# Editing a minibinder against ribonuclease VapC

A phenylalanine, paired with a second one on a helix, is the landmark of this site on the ribonuclease VapC from Emticicia. Nearby lie a short strand, several charged side chains and another, largely polar helical surface. The binder has 65 residues and meets the site with two helices.

Target sequence: MVLLDTNVIIGYIRKDVSCPPERFISIITVGELKAFSIKSKWGAEKRLRLNKYLQTLQVLDIDEKISDIYAEIDAFSQGLHPEKKLTISSRNMGKNDLWIAATAYFFDIPLQTTDNDFDHLTEFGLKLDKASL

Starting binder: GKEEQVELIKKRMATEERILAAKKAAAKTAGGAQKKKVEDQAEVFLRMYKRQRKRNIKEIEELEQ

Here is the predicted structure of the unmutated complex.
Amino acid sequence: MVLLDTNVIIGYIRKDVSCPPERFISIITVGELKAFSIKSKWGAEKRLRLNKYLQTLQVLDIDEKISDIYAEIDAFSQGLHPEKKLTISSRNMGKNDLWIAATAYFFDIPLQTTDNDFDHLTEFGLKLDKASL
Amino acid sequence: GKEEQVELIKKRMATEERILAAKKAAAKTAGGAQKKKVEDQAEVFLRMYKRQRKRNIKEIEELEQ
Repeated sequence: MVLLDTNVIIGYIRKDVSCPPERFISIITVGELKAFSIKSKWGAEKRLRLNKYLQTLQVLDIDEKISDIYAEIDAFSQGLHPEKKLTISSRNMGKNDLWIAATAYFFDIPLQTTDNDFDHLTEFGLKLDKASL
Repeated sequence: GKEEQVELIKKRMATEERILAAKKAAAKTAGGAQKKKVEDQAEVFLRMYKRQRKRNIKEIEELEQ
């Protein structure tokens, strides 16, 4: 089981490949994909592809118990966590990335991403999958 | 077409049911340090499942009209 980030899904749509079963997506990424579709002025064909992927993927919502993980990851990333020490340079993660990482960590599923902004979270215990399609 | 979309949603619903059943089973058998974590995962997934099921049924109904 894998949680897919926004760029991975865009790659599927561009290549028109079928989505594997038991793939997850955050509700945050759903919002990002819909916004990307509007801003890129996608026509009917690409909008249909997006809709079919959203109908295939398992969507994970945000939740109060996931917000606890969000807070832990944010404090850790900034080097301000009282118990978990970051050994590399601190960073201020984007809010969407915090929710996506918190969701993957909470459910103990790998986050598939091409983005380096999550790399420090392997020290927190986040599972990352950098493999391409 | 609309028939393909309905089938995709039905497959997603079946997958959600299997995952929920697996989360519930894990919560019943978990012990020690993992028990709270697994119970929380099952609780949160159940909340998501209830909302997702309603949305899935509504989407199918709209497509079949």

All structures and changes in binding here come from computation, not experiment. Each mutant is built on the current lead, the best design so far, and compared with it.

## E4D, R12N and F45M

Q: Binder E4 forms a salt bridge with target K52, R12 hydrogen-bonds to the target backbone at L54 and Q55, and F45 rests on target L60 and F107. What do E4D, R12N and F45M do?

A: The mutant is predicted to bind worse and is dropped. D4 loses steady contact, N12 bonds to target Q58 instead, and M45 keeps only F107. Reduced reach is a plausible cause.

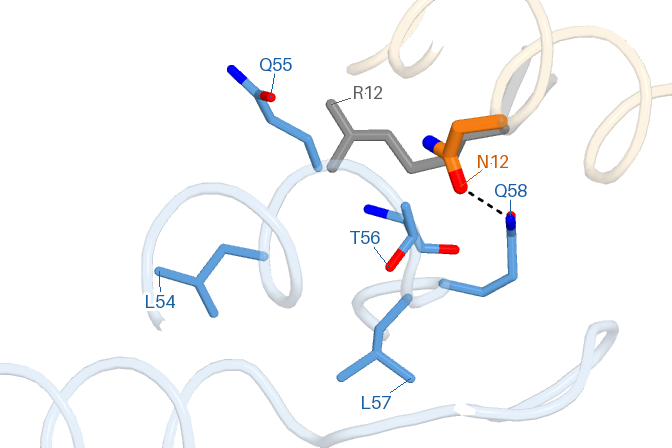
R12N beside target L54, Q55 and Q58, with the old side chain gray, the new one orange and target residues blue. Only one of the repeated predictions is pictured each time, with dashes for its possible hydrogen bonds; the text counts only contacts that most of the models share.

## Q5W, R12H and V44Q

Q: Binder Q5 hydrogen-bonds to target N51 and Q55, R12 holds the nearby backbone, and V44 nestles among target D63, K65, F106 and F107. How do Q5W, R12H and V44Q fare?

A: Predicted affinity falls sharply, and the starting design stays. The mutant cannot be placed reliably on the target, so no contacts are available to explain the fall.

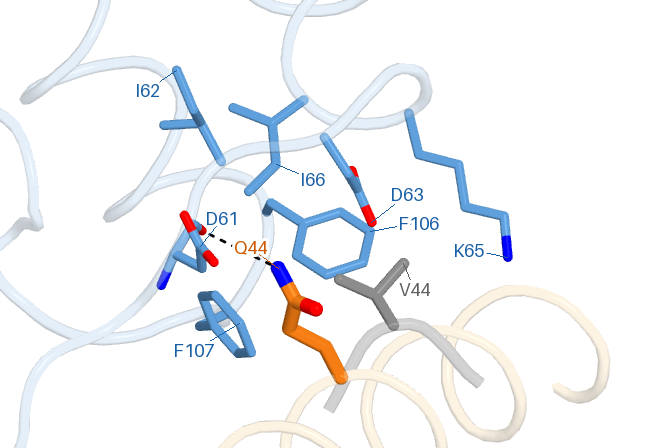
V44Q with target D63, K65, F106 and F107.

## F45Y, M48Q and E59D

Q: Binder F45 and M48 share target L60 and F107, M48 also touches D61, and E59 hydrogen-bonds to target Q55. What follows from F45Y, M48Q and E59D?

A: Predicted affinity is about unchanged, and the edits are not kept. Y45 preserves the packing, Q48 gives up F107 but bonds to the target backbone at V59 and D61, and D59 loses Q55. Gains and losses may cancel.

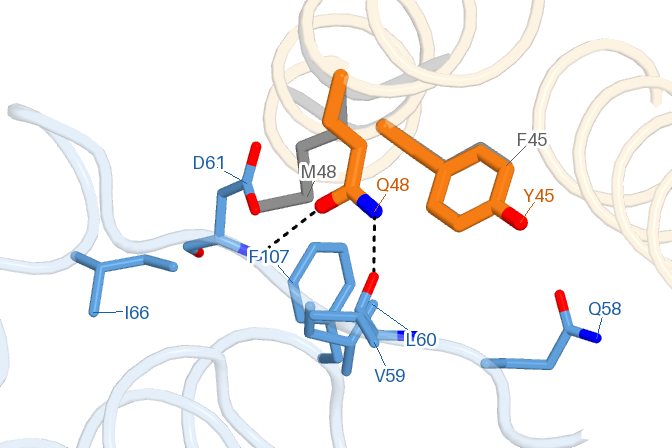
M48Q and F45Y near target V59, L60, D61 and F107.

## Q5M and L63S

Q: Binder Q5 bonds to target N51 and Q55, while L63 only grazes Q55. What happens with Q5M and L63S?

A: This pair is predicted to bind worse and is set aside. M5 lies against Q55 without the amide's hydrogen bonds, and binder R12 and E59 lose their bonds to Q55 too. This suggests an interdependent polar network.

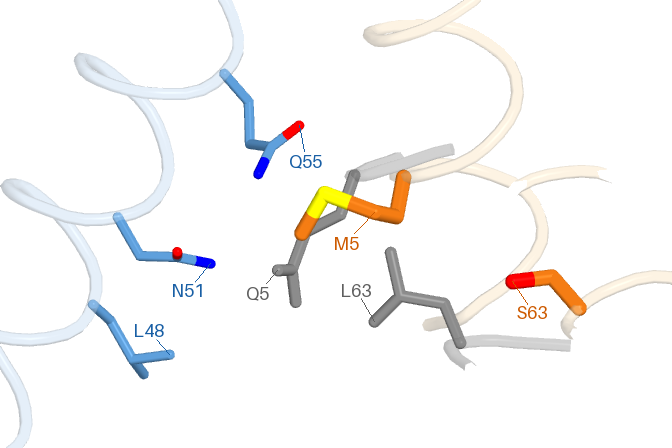
Q5M and L63S near target N51 and Q55.

## E16A and M48N

Q: Binder E16 brushes target Q58, and M48 lies against target L60, D61 and F107. Where do E16A and M48N take the design?

A: Predicted affinity rises, making this the current lead. A16 still only brushes Q58, while N48 touches L60 and hydrogen-bonds to the target backbone at V59 and D61. Binder R12 adds contacts with target T56 and L57. A short amide probably suits the strand's exposed backbone, though neither edit is tested alone.

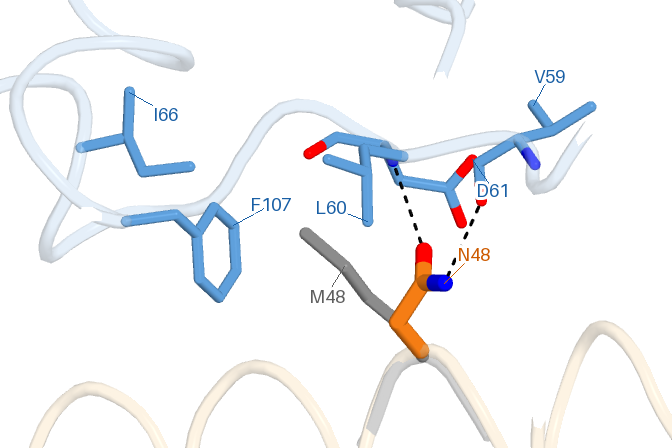
M48N beside target V59, L60 and D61.

## A16S and E59K

Q: With binder A16 skimming target Q58 and E59 bonded to target Q55, what comes of A16S and E59K?

A: The mutant is predicted to bind far worse and is discarded. S16 gains a hydrogen bond to Q58, but K59 hardly meets Q55, and binder Q5 loses target N51. Disruption around Q55, perhaps from the charge reversal, may outweigh the new bond.

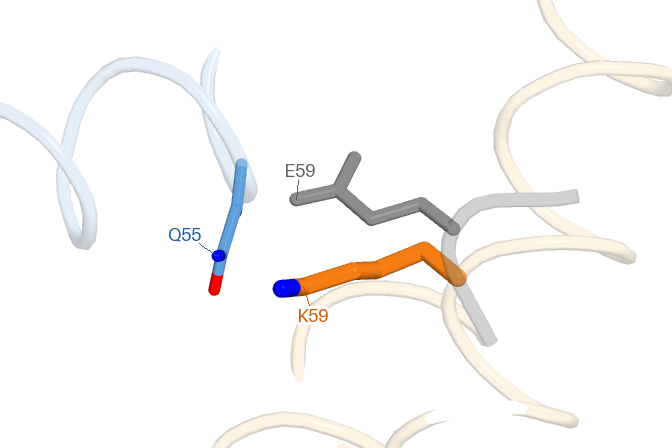
E59K beside target Q55.

## K11N, K24Q and Q52H

Q: Binder K11 and K24 have no lasting target contact, and Q52 leans on target V59. What is the effect of K11N, K24Q and Q52H?

A: The design is predicted to bind better, and all three edits join the current lead. H52 hydrogen-bonds to target D61 and the V59 backbone, fitting against both residues. Since N11 and Q24 remain uninvolved, a fuller grip on the strand seems likely to matter, although removing positive charge could also contribute.

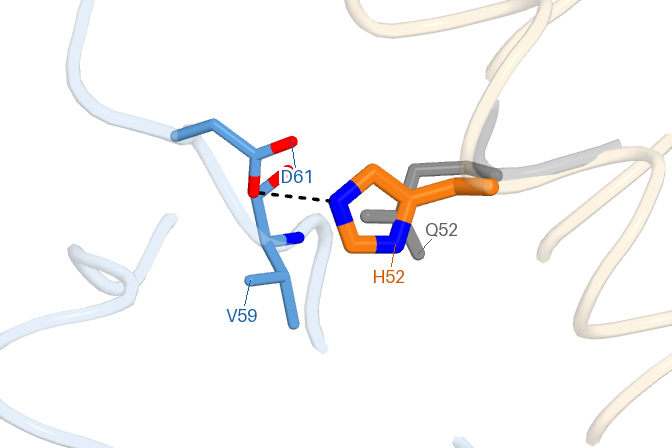
Q52H with target V59 and D61.

## L8M, R47K and R51A

Q: Binder L8 touches target K52, while R47 and R51 form salt bridges with target D63 and D61, respectively. What do L8M, R47K and R51A bring?

A: Predicted affinity falls, so the current lead stands. M8 and K47 keep their partners, but A51 scarcely reaches D61. That lost salt bridge is the likeliest cause.

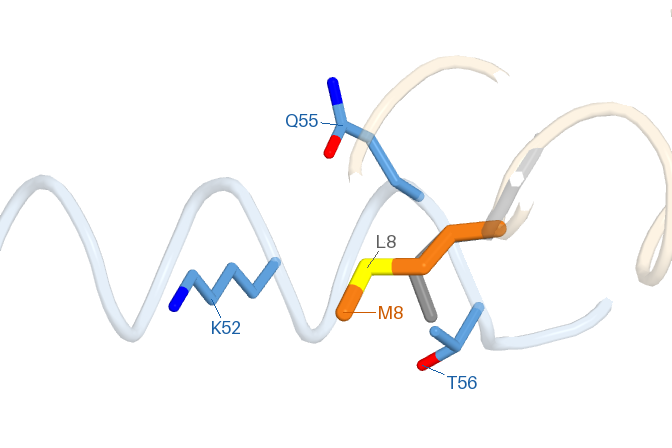
L8M near target K52, Q55 and T56.

## R12F, V44I and R47L

Q: Binder R12 bonds to the target backbone, V44 sits between target K65 and the phenylalanines, and R47 pairs with target D63. How do R12F, V44I and R47L compare?

A: A large fall in predicted affinity rules them out. F12 lies along target T56 to Q58 but loses the bonds to L54 and Q55; I44 loses K65, and L47 loses D63. Hydrophobic bulk apparently cannot replace these polar interactions.

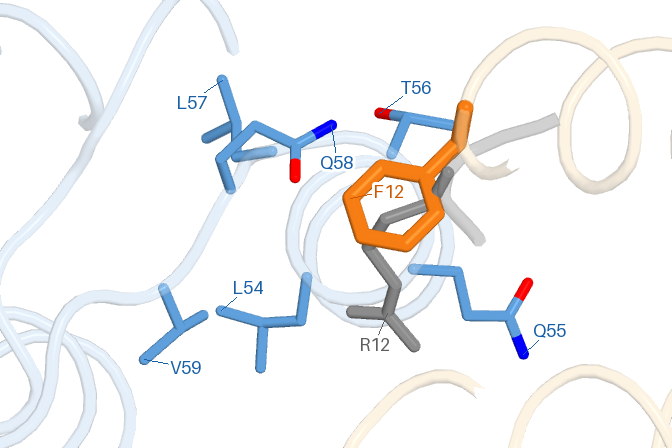
R12F along target L54 to V59.

## A16V and E59T

Q: Binder A16 is just within reach of target Q58, and E59 bonds to target Q55. What about A16V and E59T?

A: The mutant is predicted to bind worse and goes no further. V16 settles against target F24 and Q58, but T59 touches Q55 without bonding. Binder E4 loses its salt bridge and Q5 its bond to target N51, losses the added packing seemingly cannot repay.

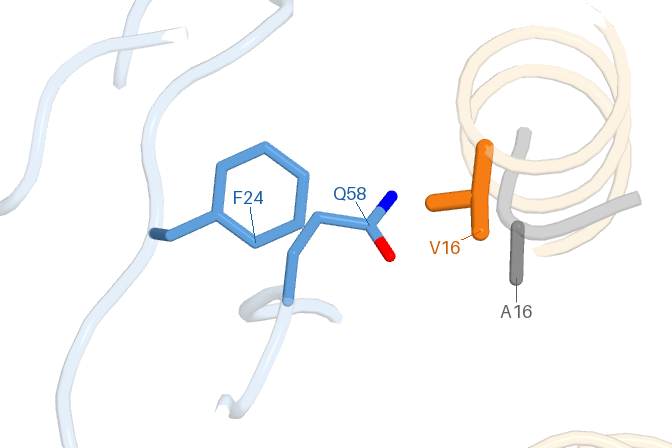
A16V near target F24 and Q58.

## Q5T, L8N and H52Y

Q: Binder Q5 engages target N51 and Q55, L8 meets target K52, and H52 bonds to target V59 and D61. What results from Q5T, L8N and H52Y?

A: Predicted affinity falls steeply, and the current lead remains. The binder shifts: T5 and N8 lack steady contacts, Y52 bonds to the backbone of target T56, and R12 loses its bonds to L54 and Q55. Either the larger ring or the lost first-helix contacts could drive the move.

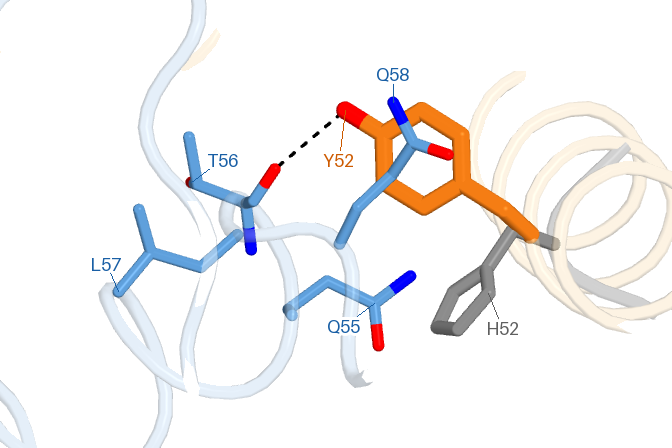
H52Y near target T56, L57 and Q58, with the old binder laid onto the new pose.

## R12P, K36R and E59Q

Q: Binder R12 and E59 both bond to target Q55, and K36 sits near the like-charged target K65. Where do R12P, K36R and E59Q lead?

A: They are predicted to bind worse and are not retained. R36 has no steady contact, Q59 only grazes Q55, and P12 loses the bonds to target L54 and Q55. Those lost bonds may explain it, and proline may also strain the helix.

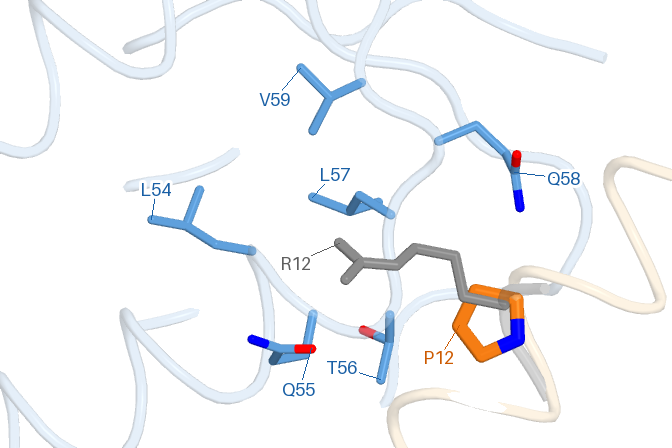
R12P along target L54 to V59.

## A16M and D40V

Q: Binder A16 brushes target Q58, while D40 touches target F106 and forms a salt bridge with K65. How do A16M and D40V turn out?

A: Predicted affinity falls, and neither is kept. M16 rests on Q58, and V40 still touches both neighbours but cannot pair with the lysine's charge, which probably accounts for the decline.

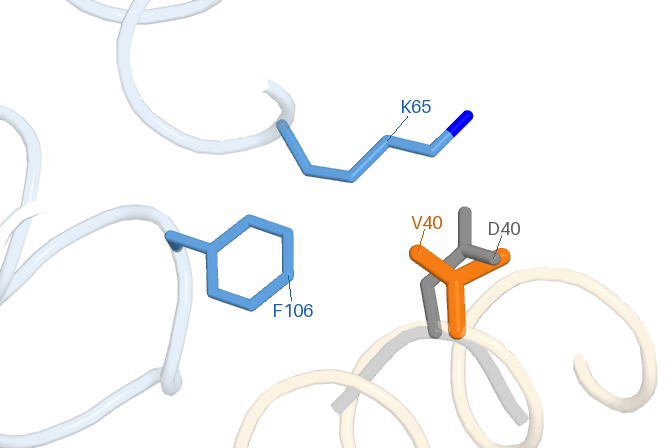
D40V beside target K65 and F106.

## I9L, E43N and V44A

Q: Binder I9 touches target Q55, E43 pairs with target K65, and V44 spans target D63, K65 and the phenylalanines. What changes with I9L, E43N and V44A?

A: This mutant is predicted to bind worse, leaving the current lead in place. L9 keeps Q55, N43 loses the salt bridge, and A44 reaches only F106 and F107. A looser hold around K65 seems responsible.

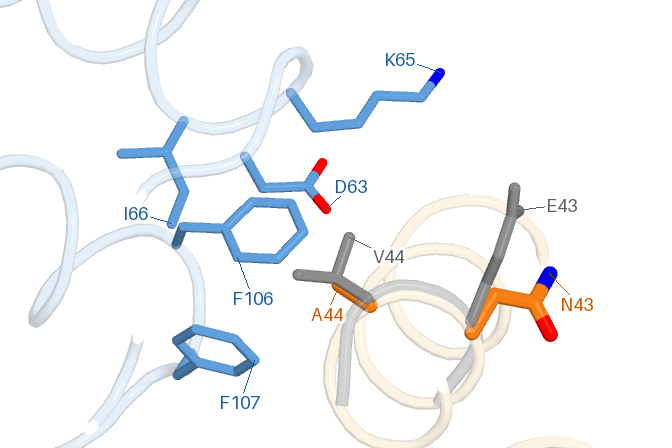
V44A and E43N near target D63, K65, F106 and F107.

## E4K, R12M and R51Y

Q: Binder E4 and R51 pair with target K52 and D61, respectively, and R12 bonds to the target backbone. What do E4K, R12M and R51Y yield?

A: Predicted affinity falls, and the edits are dropped. Both salt bridges vanish. M12 keeps a bond to target Q58 through its own backbone, but its side chain cannot bond to L54 and Q55. Any of these losses could matter.

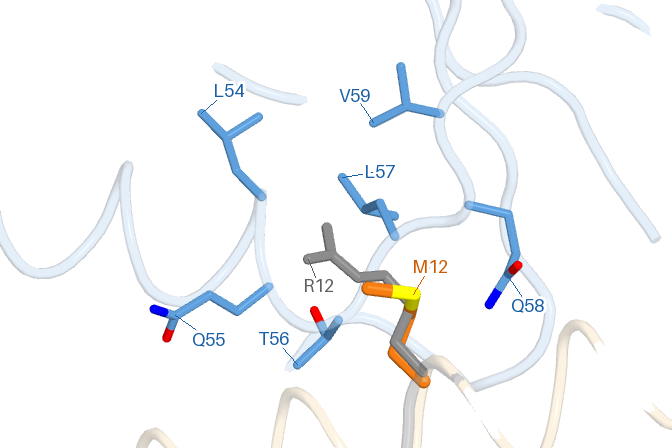
R12M along target L54 to V59.

## D40W and V44S

Q: Binder D40 and V44 both lie against target K65 and F106, with D40 supplying a salt bridge. What follows from D40W and V44S?

A: The pair is predicted to bind far worse and is rejected. W40 keeps the packing and S44 bonds to target D63, but K65 loses its salt bridges to binder positions 40 and 43. Leaving that lysine unpaired is probably costly.

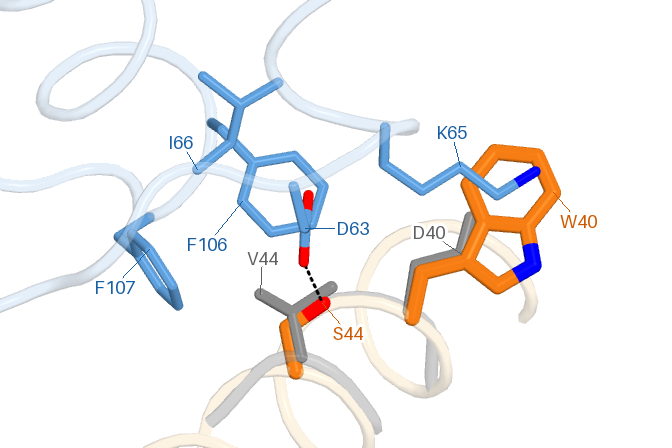
V44S and D40W near target D63, K65, F106 and F107.

## K36L and E59Y

Q: Binder K36 lies close to target K65, and E59 bonds to target Q55. How do K36L and E59Y fare?

A: Predicted affinity falls, so the current lead holds. L36 removes the like-charge encounter, but Y59 merely skims Q55 and binder Q5 loses its hydrogen bonds. Damage to that network may exceed any electrostatic relief.

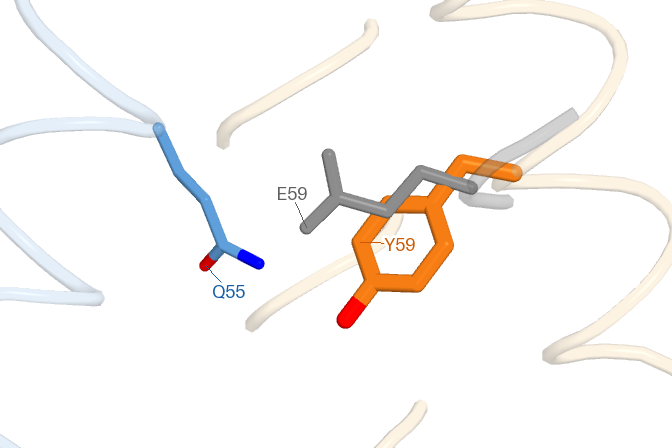
E59Y beside target Q55.

## What this target wants from a binder

The best design overall combines E16A and M48N with K11N, K24Q and Q52H. It is predicted to bind better than the start, and its interface is modelled with confidence.

Final binder: GKEEQVELIKNRMATAERILAAKQAAAKTAGGAQKKKVEDQAEVFLRNYKRHRKRNIKEIEELEQ

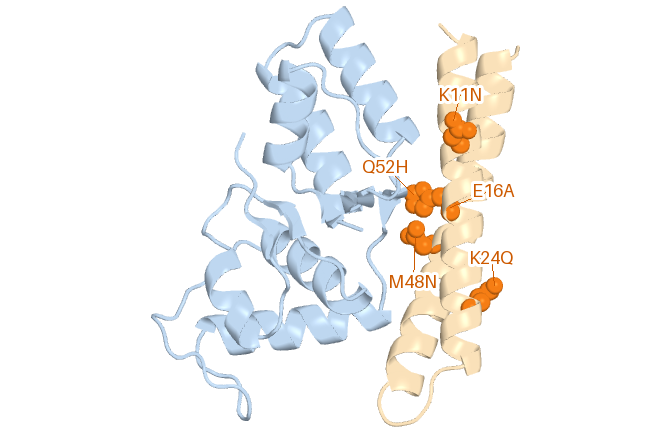
The final complex, with the target pale blue, the binder pale orange and side chains that differ from the start as orange spheres.

Because the edits came in groups, lessons about single positions are inferences. Along the target strand, the predictions favor side chains that hydrogen-bond to V59 and D61: asparagine at binder position 48 and histidine at 52. Around target Q55, they favor binder Q5, R12 and E59, although E59D is tolerated in one combination. Small alanine serves at position 16.

Against target F106 and F107, the predictions favor a valine at binder position 44, with an aromatic ring at 45 covering F107 and L60. Complementary charges complete the interface: binder D40 and E43 for target K65, R47 for D63, R51 and R55 for D61, and E4 for K52.

The predictions disfavor trading these salt bridges and hydrogen bonds for hydrophobic bulk, shrinking binder V44 or making it polar, and replacing binder R12.